The target is a carboxypeptidase-like protein from Flavobacteriaceae: MRYLTVLVFILFSGFCFSQNNGSIQGIVLDGEINDEPLMYANVFIEGTTVASSSDENGLFYFQNLADGNYTLVYSFAGYETKKLNVKVASSQKTSVSVSLSARTISFTDSSSLIKSEKGKD

The starting binder is a nanobody, numbered sequentially along its chain: QVQLQESGGGLVQAGGSLRLSCAASGRTAILIAMGWFRQAPGKEREFVAAIETLDNKRYDADSVKGRFAISRDNAKNTVYLQMNSLKPEDTAVYYCAAGRTGTGVDTAGEYDYWGQGTQVTVSS

Predicted starting complex, target first:
Amino acid sequence: MRYLTVLVFILFSGFCFSQNNGSIQGIVLDGEINDEPLMYANVFIEGTTVASSSDENGLFYFQNLADGNYTLVYSFAGYETKKLNVKVASSQKTSVSVSLSARTISFTDSSSLIKSEKGKD
Amino acid sequence: QVQLQESGGGLVQAGGSLRLSCAASGRTAILIAMGWFRQAPGKEREFVAAIETLDNKRYDADSVKGRFAISRDNAKNTVYLQMNSLKPEDTAVYYCAAGRTGTGVDTAGEYDYWGQGTQVTVSS
């Protein structure tokens, strides 16, 4: 008699209840205007569809987050995109600040801008 | 660039009160946490109290709980430490600190900016 035992173990990730009660609170600042609050900045969690935007006070929020490291991607039209890592722990709010700066426009590619404008006429 | 300036230190008798102020200047909008640490001679720097700037959540060390209170004036970028029922063991140099994250507010290494310190001496 030969016994071939194939045990399929479901990896126990559900034994420890995953706590989705971490949160991120932050402020987006306009580095071009003396770090005044930057409204309408987009903030999303890289690799996910979870997104938020800054309000009239520059504030944004993410709630119901599991423990882990998150990469926040901050964008605003005409500004350089920033990525910042944030660590989230259960039952804790993590607070962060970021200052965004305007993208420097190079005139080395001005011919393509002129073509695009003429094409719309 | 943030600069911190403490004031309000001095000599006070045990049981007395003292109020410290810390004025922040420069790029203060990036600050998420402001707090106080203290260092007595021959001892390591220890956490006293902190406040988060976005929601004014307050933290205090067990050694000062019920005696010290931190508060903030948003318009002036100024943090205050009200110290009541002072004891000789509260004698130390008090340092204002400010940081860009609210993680580990009781940990000195999490703070990016430091003041020069103000002496508090409590006589028995």

All structures and binding outcomes here are computational predictions, and none has been measured.

What does p.Ile32Ser/p.Leu54Phe do to the starting design? Predicted affinity falls sharply. In the nanobody's CDR1, Ile32 lay against target Ser95, Val96 and Ser97, while Leu54 in CDR2 rested on target Gln25, Gly26, Ile27 and Leu59. The variant has no reliable pose. Shrinking one hydrophobic side chain and enlarging the other may spoil the fit, but their effects cannot be separated.

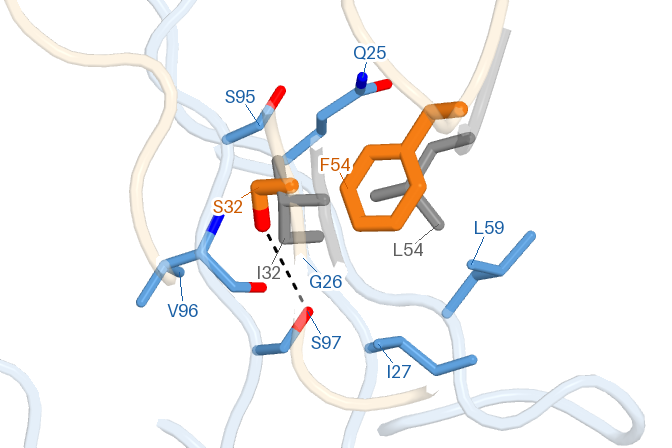
The swaps p.Ile32Ser/p.Leu54Phe near target Gln25 to Ile27 and Ser95 to Ser97, with old side chains gray, new ones orange and target residues blue. In every panel, a dashed line is a polar contact in that particular model; a bond that most other predictions lack is treated as absent in the text.

How does p.Arg100Gly/p.Gly102Arg, in CDR3, compare with the start? It is predicted to bind better and becomes the best design so far. Position 100 only grazes the target with either residue, and position 102 keeps its backbone hydrogen bond to target Ser95. Between them, binder Thr101 gains packing on target Val96, suggesting that the loop settles differently. Both swaps carry forward.

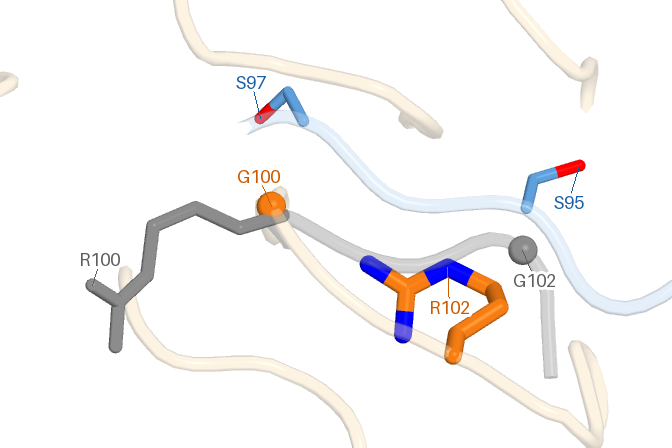
The swaps p.Arg100Gly/p.Gly102Arg near target Ser95 and Ser97, with the old binder laid onto the new pose.

What happens when p.Arg27Ser is added in CDR1? The result is a far poorer predicted binder. Arg27 formed a salt bridge with Asp35, in a target loop, and a hydrogen bond with target Ser99. Serine has neither the charge nor the reach of arginine, which may be why no dependable pose emerges.

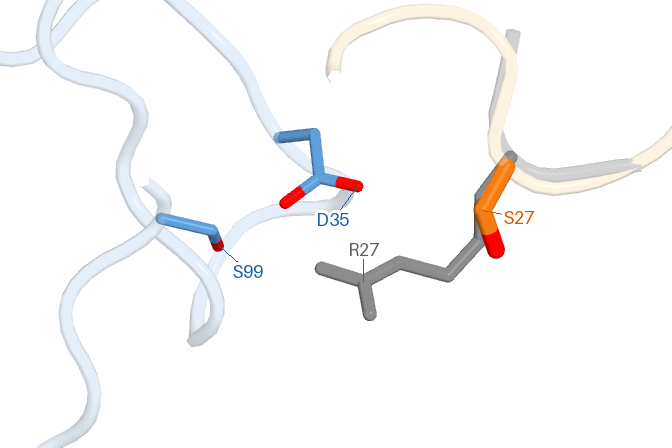
The swap p.Arg27Ser overlaid on the earlier pose, beside target Asp35 and Ser99.

And p.Arg102His, in CDR3? Predicted affinity falls. The backbone hydrogen bond to target Ser95 disappears, and histidine only brushes that strand. Binder Thr103 trades a hydrogen bond to target Lys87 for packing on Val86, and binder Leu54 leaves target Ile27. The ring may nudge the loop out of alignment.

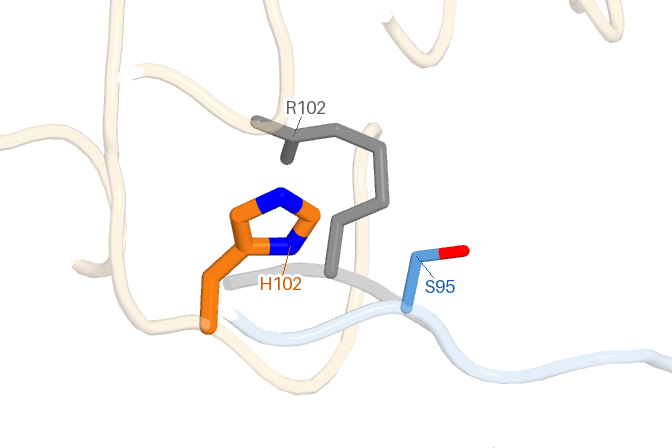
The swap p.Arg102His beside target Ser95.

How does CDR1 respond to p.Ile30Tyr/p.Ile32Phe? The pair is computed to be strongly unfavorable. Ile30 made a backbone hydrogen bond to target Ser97, and Ile32 covered target Ser95 to Ser97. With two aromatic rings in their place, the model cannot position the binder with confidence. Crowding by either ring is a plausible cause.

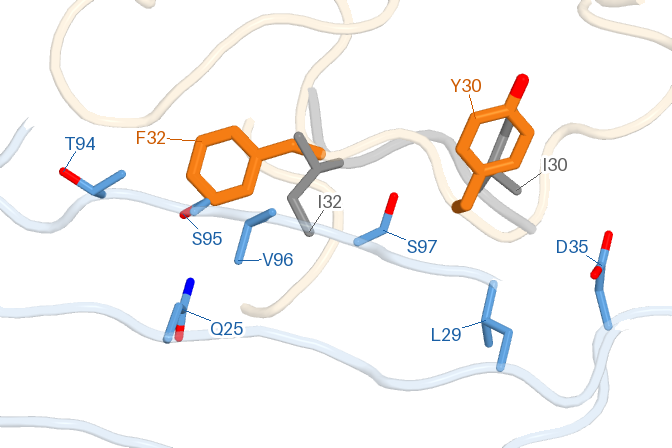
The swaps p.Ile30Tyr/p.Ile32Phe overlaid on the earlier pose, near target Leu29 and Thr94 to Ser97.

What about p.Arg102Ser? Predicted affinity rises, making this the best design so far. Serine keeps the backbone pairing with target Ser95, adds another hydrogen bond to that residue's backbone and packs against it. A small hydroxyl side chain seems well suited to this exposed strand edge. The swap carries forward, even though binder Leu54 and Thr101 give up some packing.

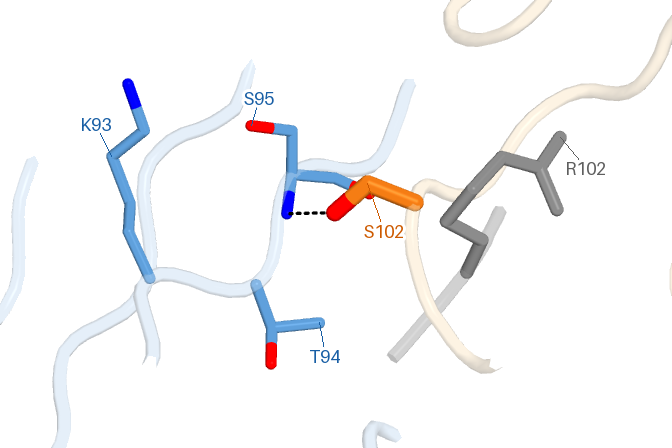
The swap p.Arg102Ser beside target Lys93, Thr94 and Ser95.

Where does p.Asp55Gly/p.Gly100Leu lead? This design is predicted to bind worse than the Ser102 design. In CDR2, Asp55 had a salt bridge with target Lys93, whereas glycine makes no lasting contact. Binder Gly100 by now has a backbone hydrogen bond to target Ser97, and leucine simply retains it. The lost charge pair is the visible cost, though the leucine may also contribute.

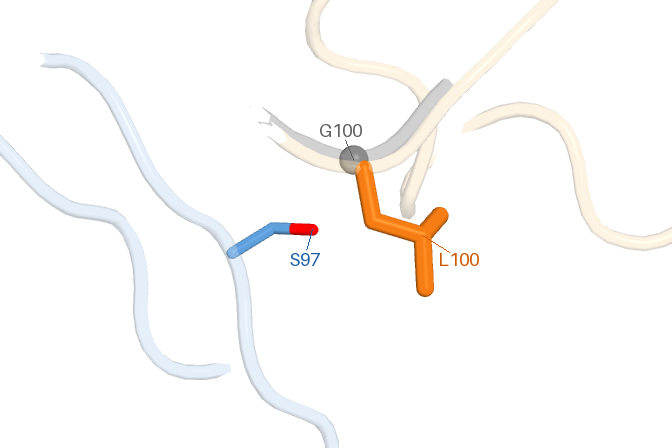
The swap p.Gly100Leu beside target Ser97.

What difference does p.Ser102Thr make? It gives a poorer predicted binder. Threonine makes the same hydrogen bonds and packing with target Ser95 as serine, so the contacts do not explain the decline. Its extra methyl group might restrict the loop.

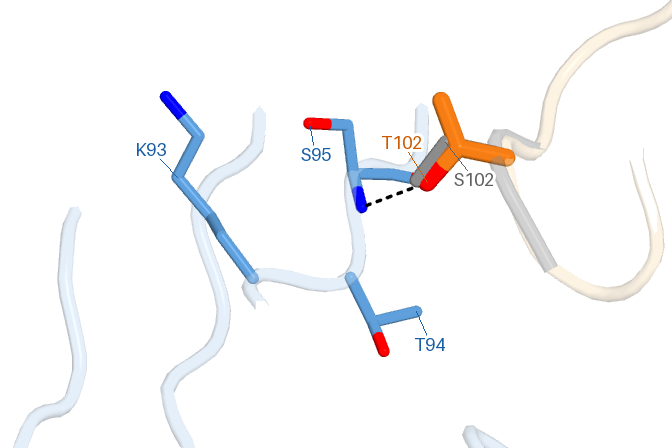
The swap p.Ser102Thr beside target Lys93, Thr94 and Ser95.

How does p.Arg27Glu/p.Ser102Trp fare? Predicted affinity falls steeply, and no trustworthy pose is found. Glutamate puts a negative charge where arginine paired with target Asp35, while tryptophan puts a large ring where serine nestled against target Ser95. Either could disturb the interface.

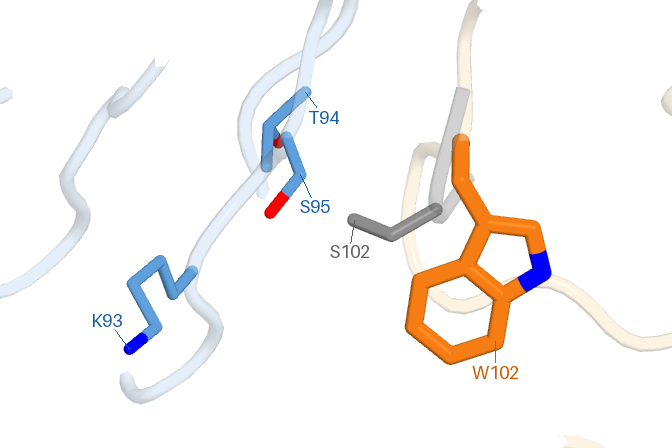
The swap p.Ser102Trp near target Lys93, Thr94 and Ser95.

What follows from p.Ile30Leu/p.Ser102Gly? The design is predicted to bind much worse. Leu30 preserves isoleucine's packing on target Leu29 and its backbone bond to Ser97, and also reaches target Val98. Gly102 keeps only the backbone pairing with target Ser95. Losing serine's extra hydrogen bond and packing is a likely factor, although the swaps are not tested apart.

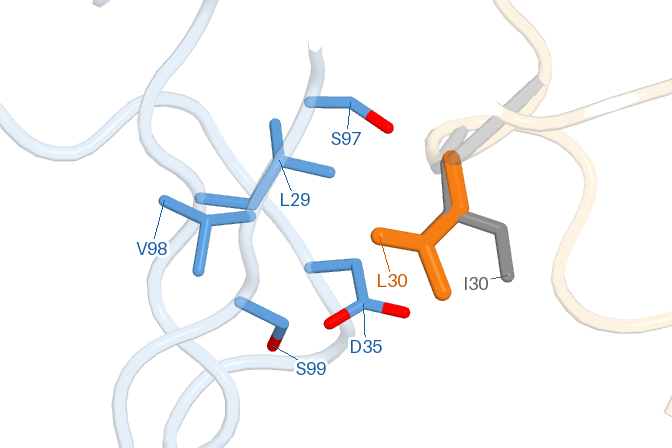
The swap p.Ile30Leu among target Leu29, Asp35 and Ser97 to Ser99.

What is the effect of p.Asp55Ile/p.Thr101Val? It is computed to be unfavorable. Ile55 lies against target Lys93 but cannot form a salt bridge. Val101 lacks threonine's hydroxyl and loses the hydrogen bond to the backbone of target Ser95. New contacts from binder Glu52, Leu54 and Thr103 apparently do not make up for these polar losses.

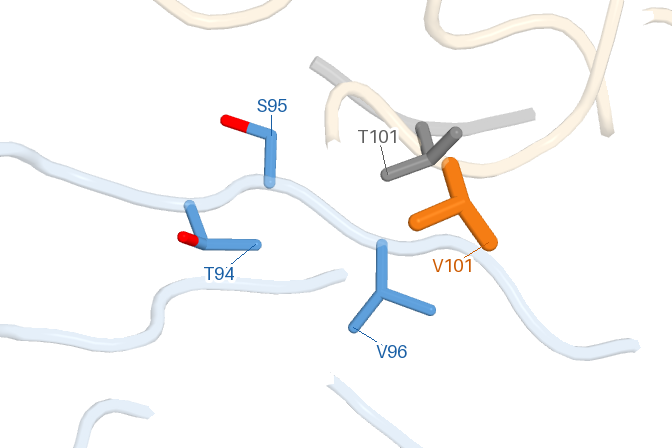
The swap p.Thr101Val beside target Thr94, Ser95 and Val96.

And p.Ile30Ser on its own? Predicted affinity falls. The backbone hydrogen bond to target Ser97 survives, but the hydrophobic contact with target Leu29 is gone. Nearby, binder Arg27 moves its hydrogen bond from target Ser99 to the backbone of Gly31. Isoleucine probably both covers the leucine and steadies CDR1.

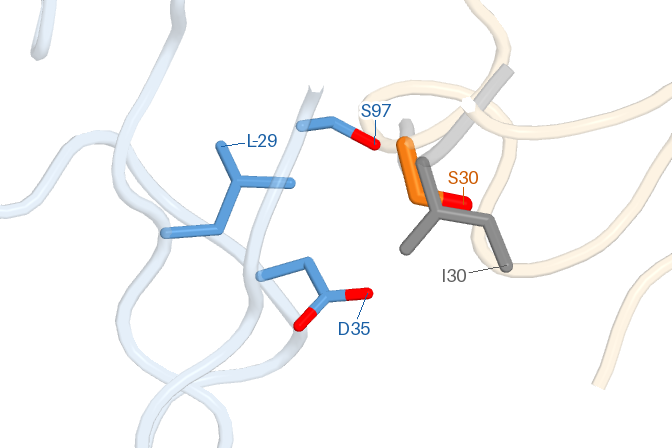
The swap p.Ile30Ser near target Leu29, Asp35 and Ser97.

What does p.Arg27Tyr bring? It yields a much poorer predicted binder, with no convincing pose. Tyrosine is long and can donate a hydrogen bond, but it cannot replace the salt bridge to target Asp35. Together with the serine result, this suggests that the positive charge matters here.

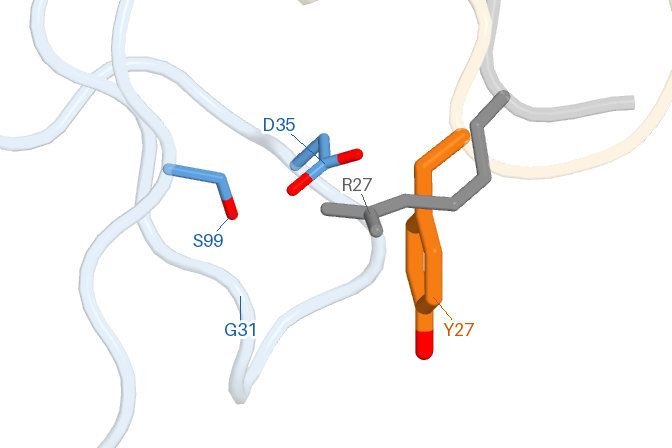
The swap p.Arg27Tyr near target Gly31, Asp35 and Ser99.

How does CDR3 take p.Gly100Phe/p.Ser102Gly? The combination is computed to be highly unfavorable. Both backbone hydrogen bonds, to target Ser97 and Ser95, remain. Phenylalanine adds no contact, however, and glycine again gives up serine's extra hold on Ser95. Both designs that replace Ser102 with glycine suffer heavily, which points to that swap without isolating it.

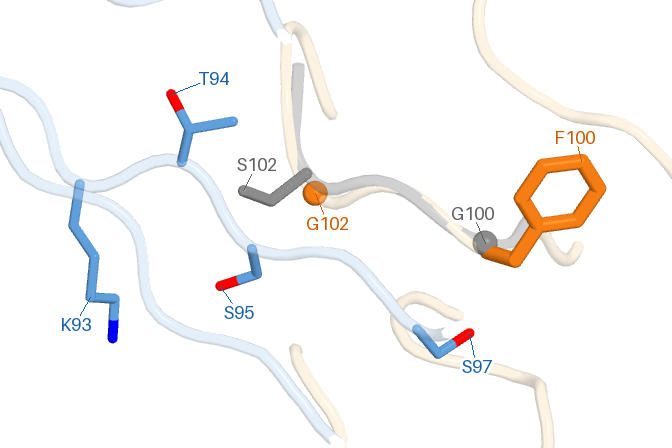
The swaps p.Gly100Phe/p.Ser102Gly near target Lys93 to Ser95 and Ser97.

What comes of p.Arg27Glu/p.Ser102Asn? This design is predicted to bind worse. Glu27 sits against target Asp35, bringing like charges together, and binder Asp55 loses its salt bridge with target Lys93. Asn102 hydrogen-bonds to the backbone of target Lys93 and Ser95 and packs on Thr94 and Ser95. Those contacts may soften the cost, since the decline is smaller than when Glu27 came with tryptophan.

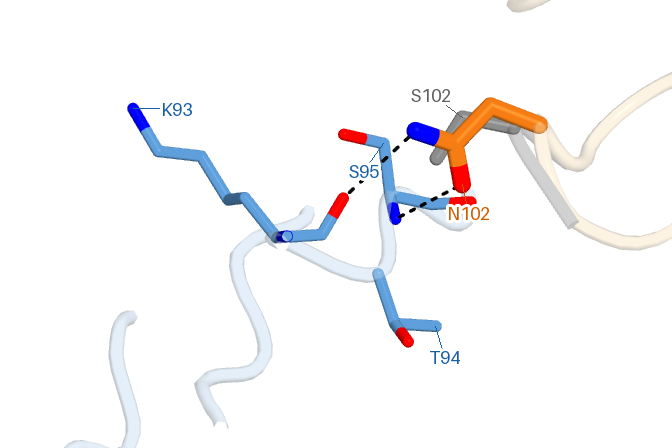
The swap p.Ser102Asn beside target Lys93, Thr94 and Ser95.

Where does p.Asp55Ile/p.Gly100Arg leave things? Predicted affinity falls. Ile55 loses the salt bridge and only skims target Gln25 and Lys93. Arg100 keeps the backbone bond to target Ser97 and adds nothing, though binder Glu52 gains packing on target Ser95. The missing acid at position 55 may again matter, but the arginine could share responsibility.

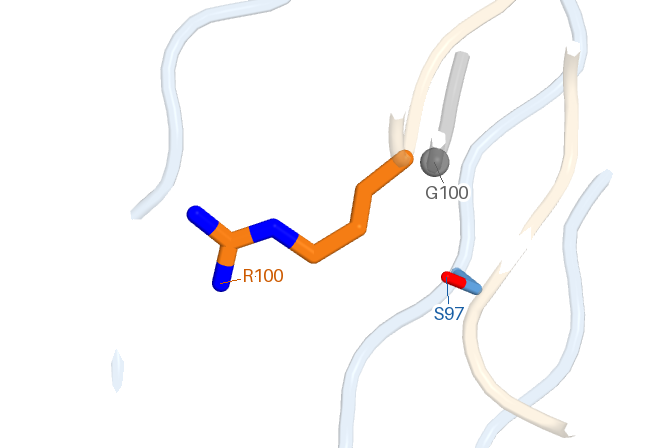
The swap p.Gly100Arg beside target Ser97.

What does p.Glu52Asp/p.Thr101Ser do? It gives a better predicted binder, and both swaps are kept. In CDR2, Glu52 had been only lightly touching target Ser95, whereas the shorter aspartate hydrogen-bonds to it. Ser101 loses threonine's hydrogen bond to the Ser95 backbone. Binder Leu54 gains packing on target Gly26 and Ser95, and binder Asp55 exchanges its Lys93 salt bridge for a hydrogen bond to target Gln25. CDR2 seems to reseat itself, though neither swap can be credited alone.

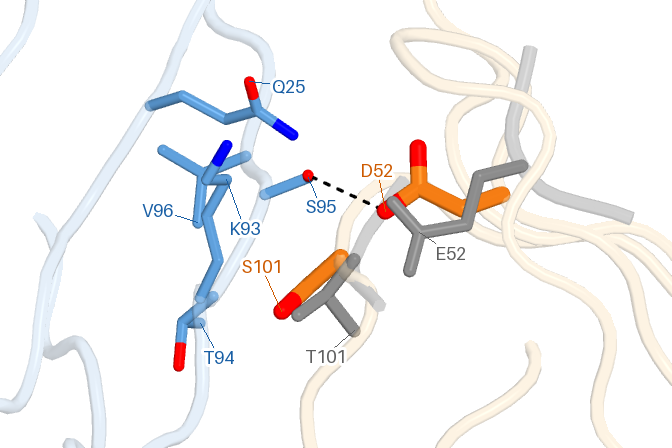
The swaps p.Glu52Asp/p.Thr101Ser near target Gln25 and Lys93 to Val96.

That design is the best overall, with a confidently modelled interface and far higher predicted affinity than the start. It carries p.Glu52Asp/p.Arg100Gly/p.Thr101Ser/p.Gly102Ser: QVQLQESGGGLVQAGGSLRLSCAASGRTAILIAMGWFRQAPGKEREFVAAIDTLDNKRYDADSVKGRFAISRDNAKNTVYLQMNSLKPEDTAVYYCAAGGSSTGVDTAGEYDYWGQGTQVTVSS

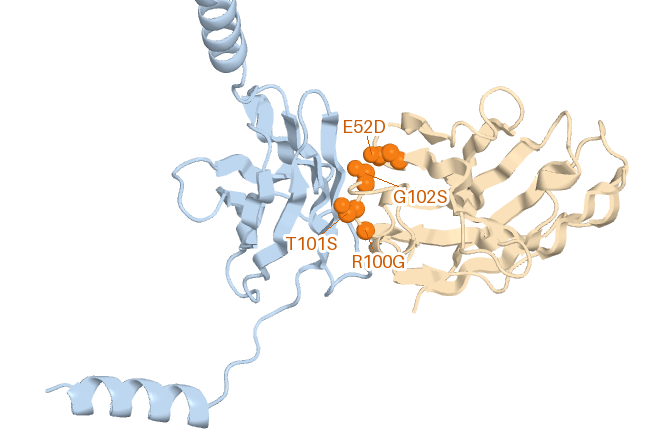
The final complex, with the target pale blue, the binder pale orange and the side chains that differ from the start as orange spheres.

For this target, the predictions favor a binder that pairs with the exposed strand at Ser95 to Ser97, through the backbone of binder positions 30, 100 and 102. Serine is the preferred side chain at 102, ahead of arginine and even the similar threonine. Glycine suffices at 100, where larger residues add no contact in the designs that replace it.

In CDR1, the predictions favor Arg27 facing target Asp35 and Ser99, Ile30 over target Leu29, and Ile32 along the strand. In CDR2, they favor Leu54 against target Gln25 and Gly26, Asp52 beside target Ser95 (tested only with Ser101), and Asp55 within reach of target Lys93 or Gln25, although that salt bridge itself is dispensable.

The clearest things to avoid are losing the positive charge at 27, shrinking Ile30 to serine and putting histidine at 102. Designs with aromatic rings at 30, 32, 54, 100 or 102, glycine in place of Ser102, or a nonpolar residue at 55 are also predicted to bind worse, though most of that evidence comes from paired swaps.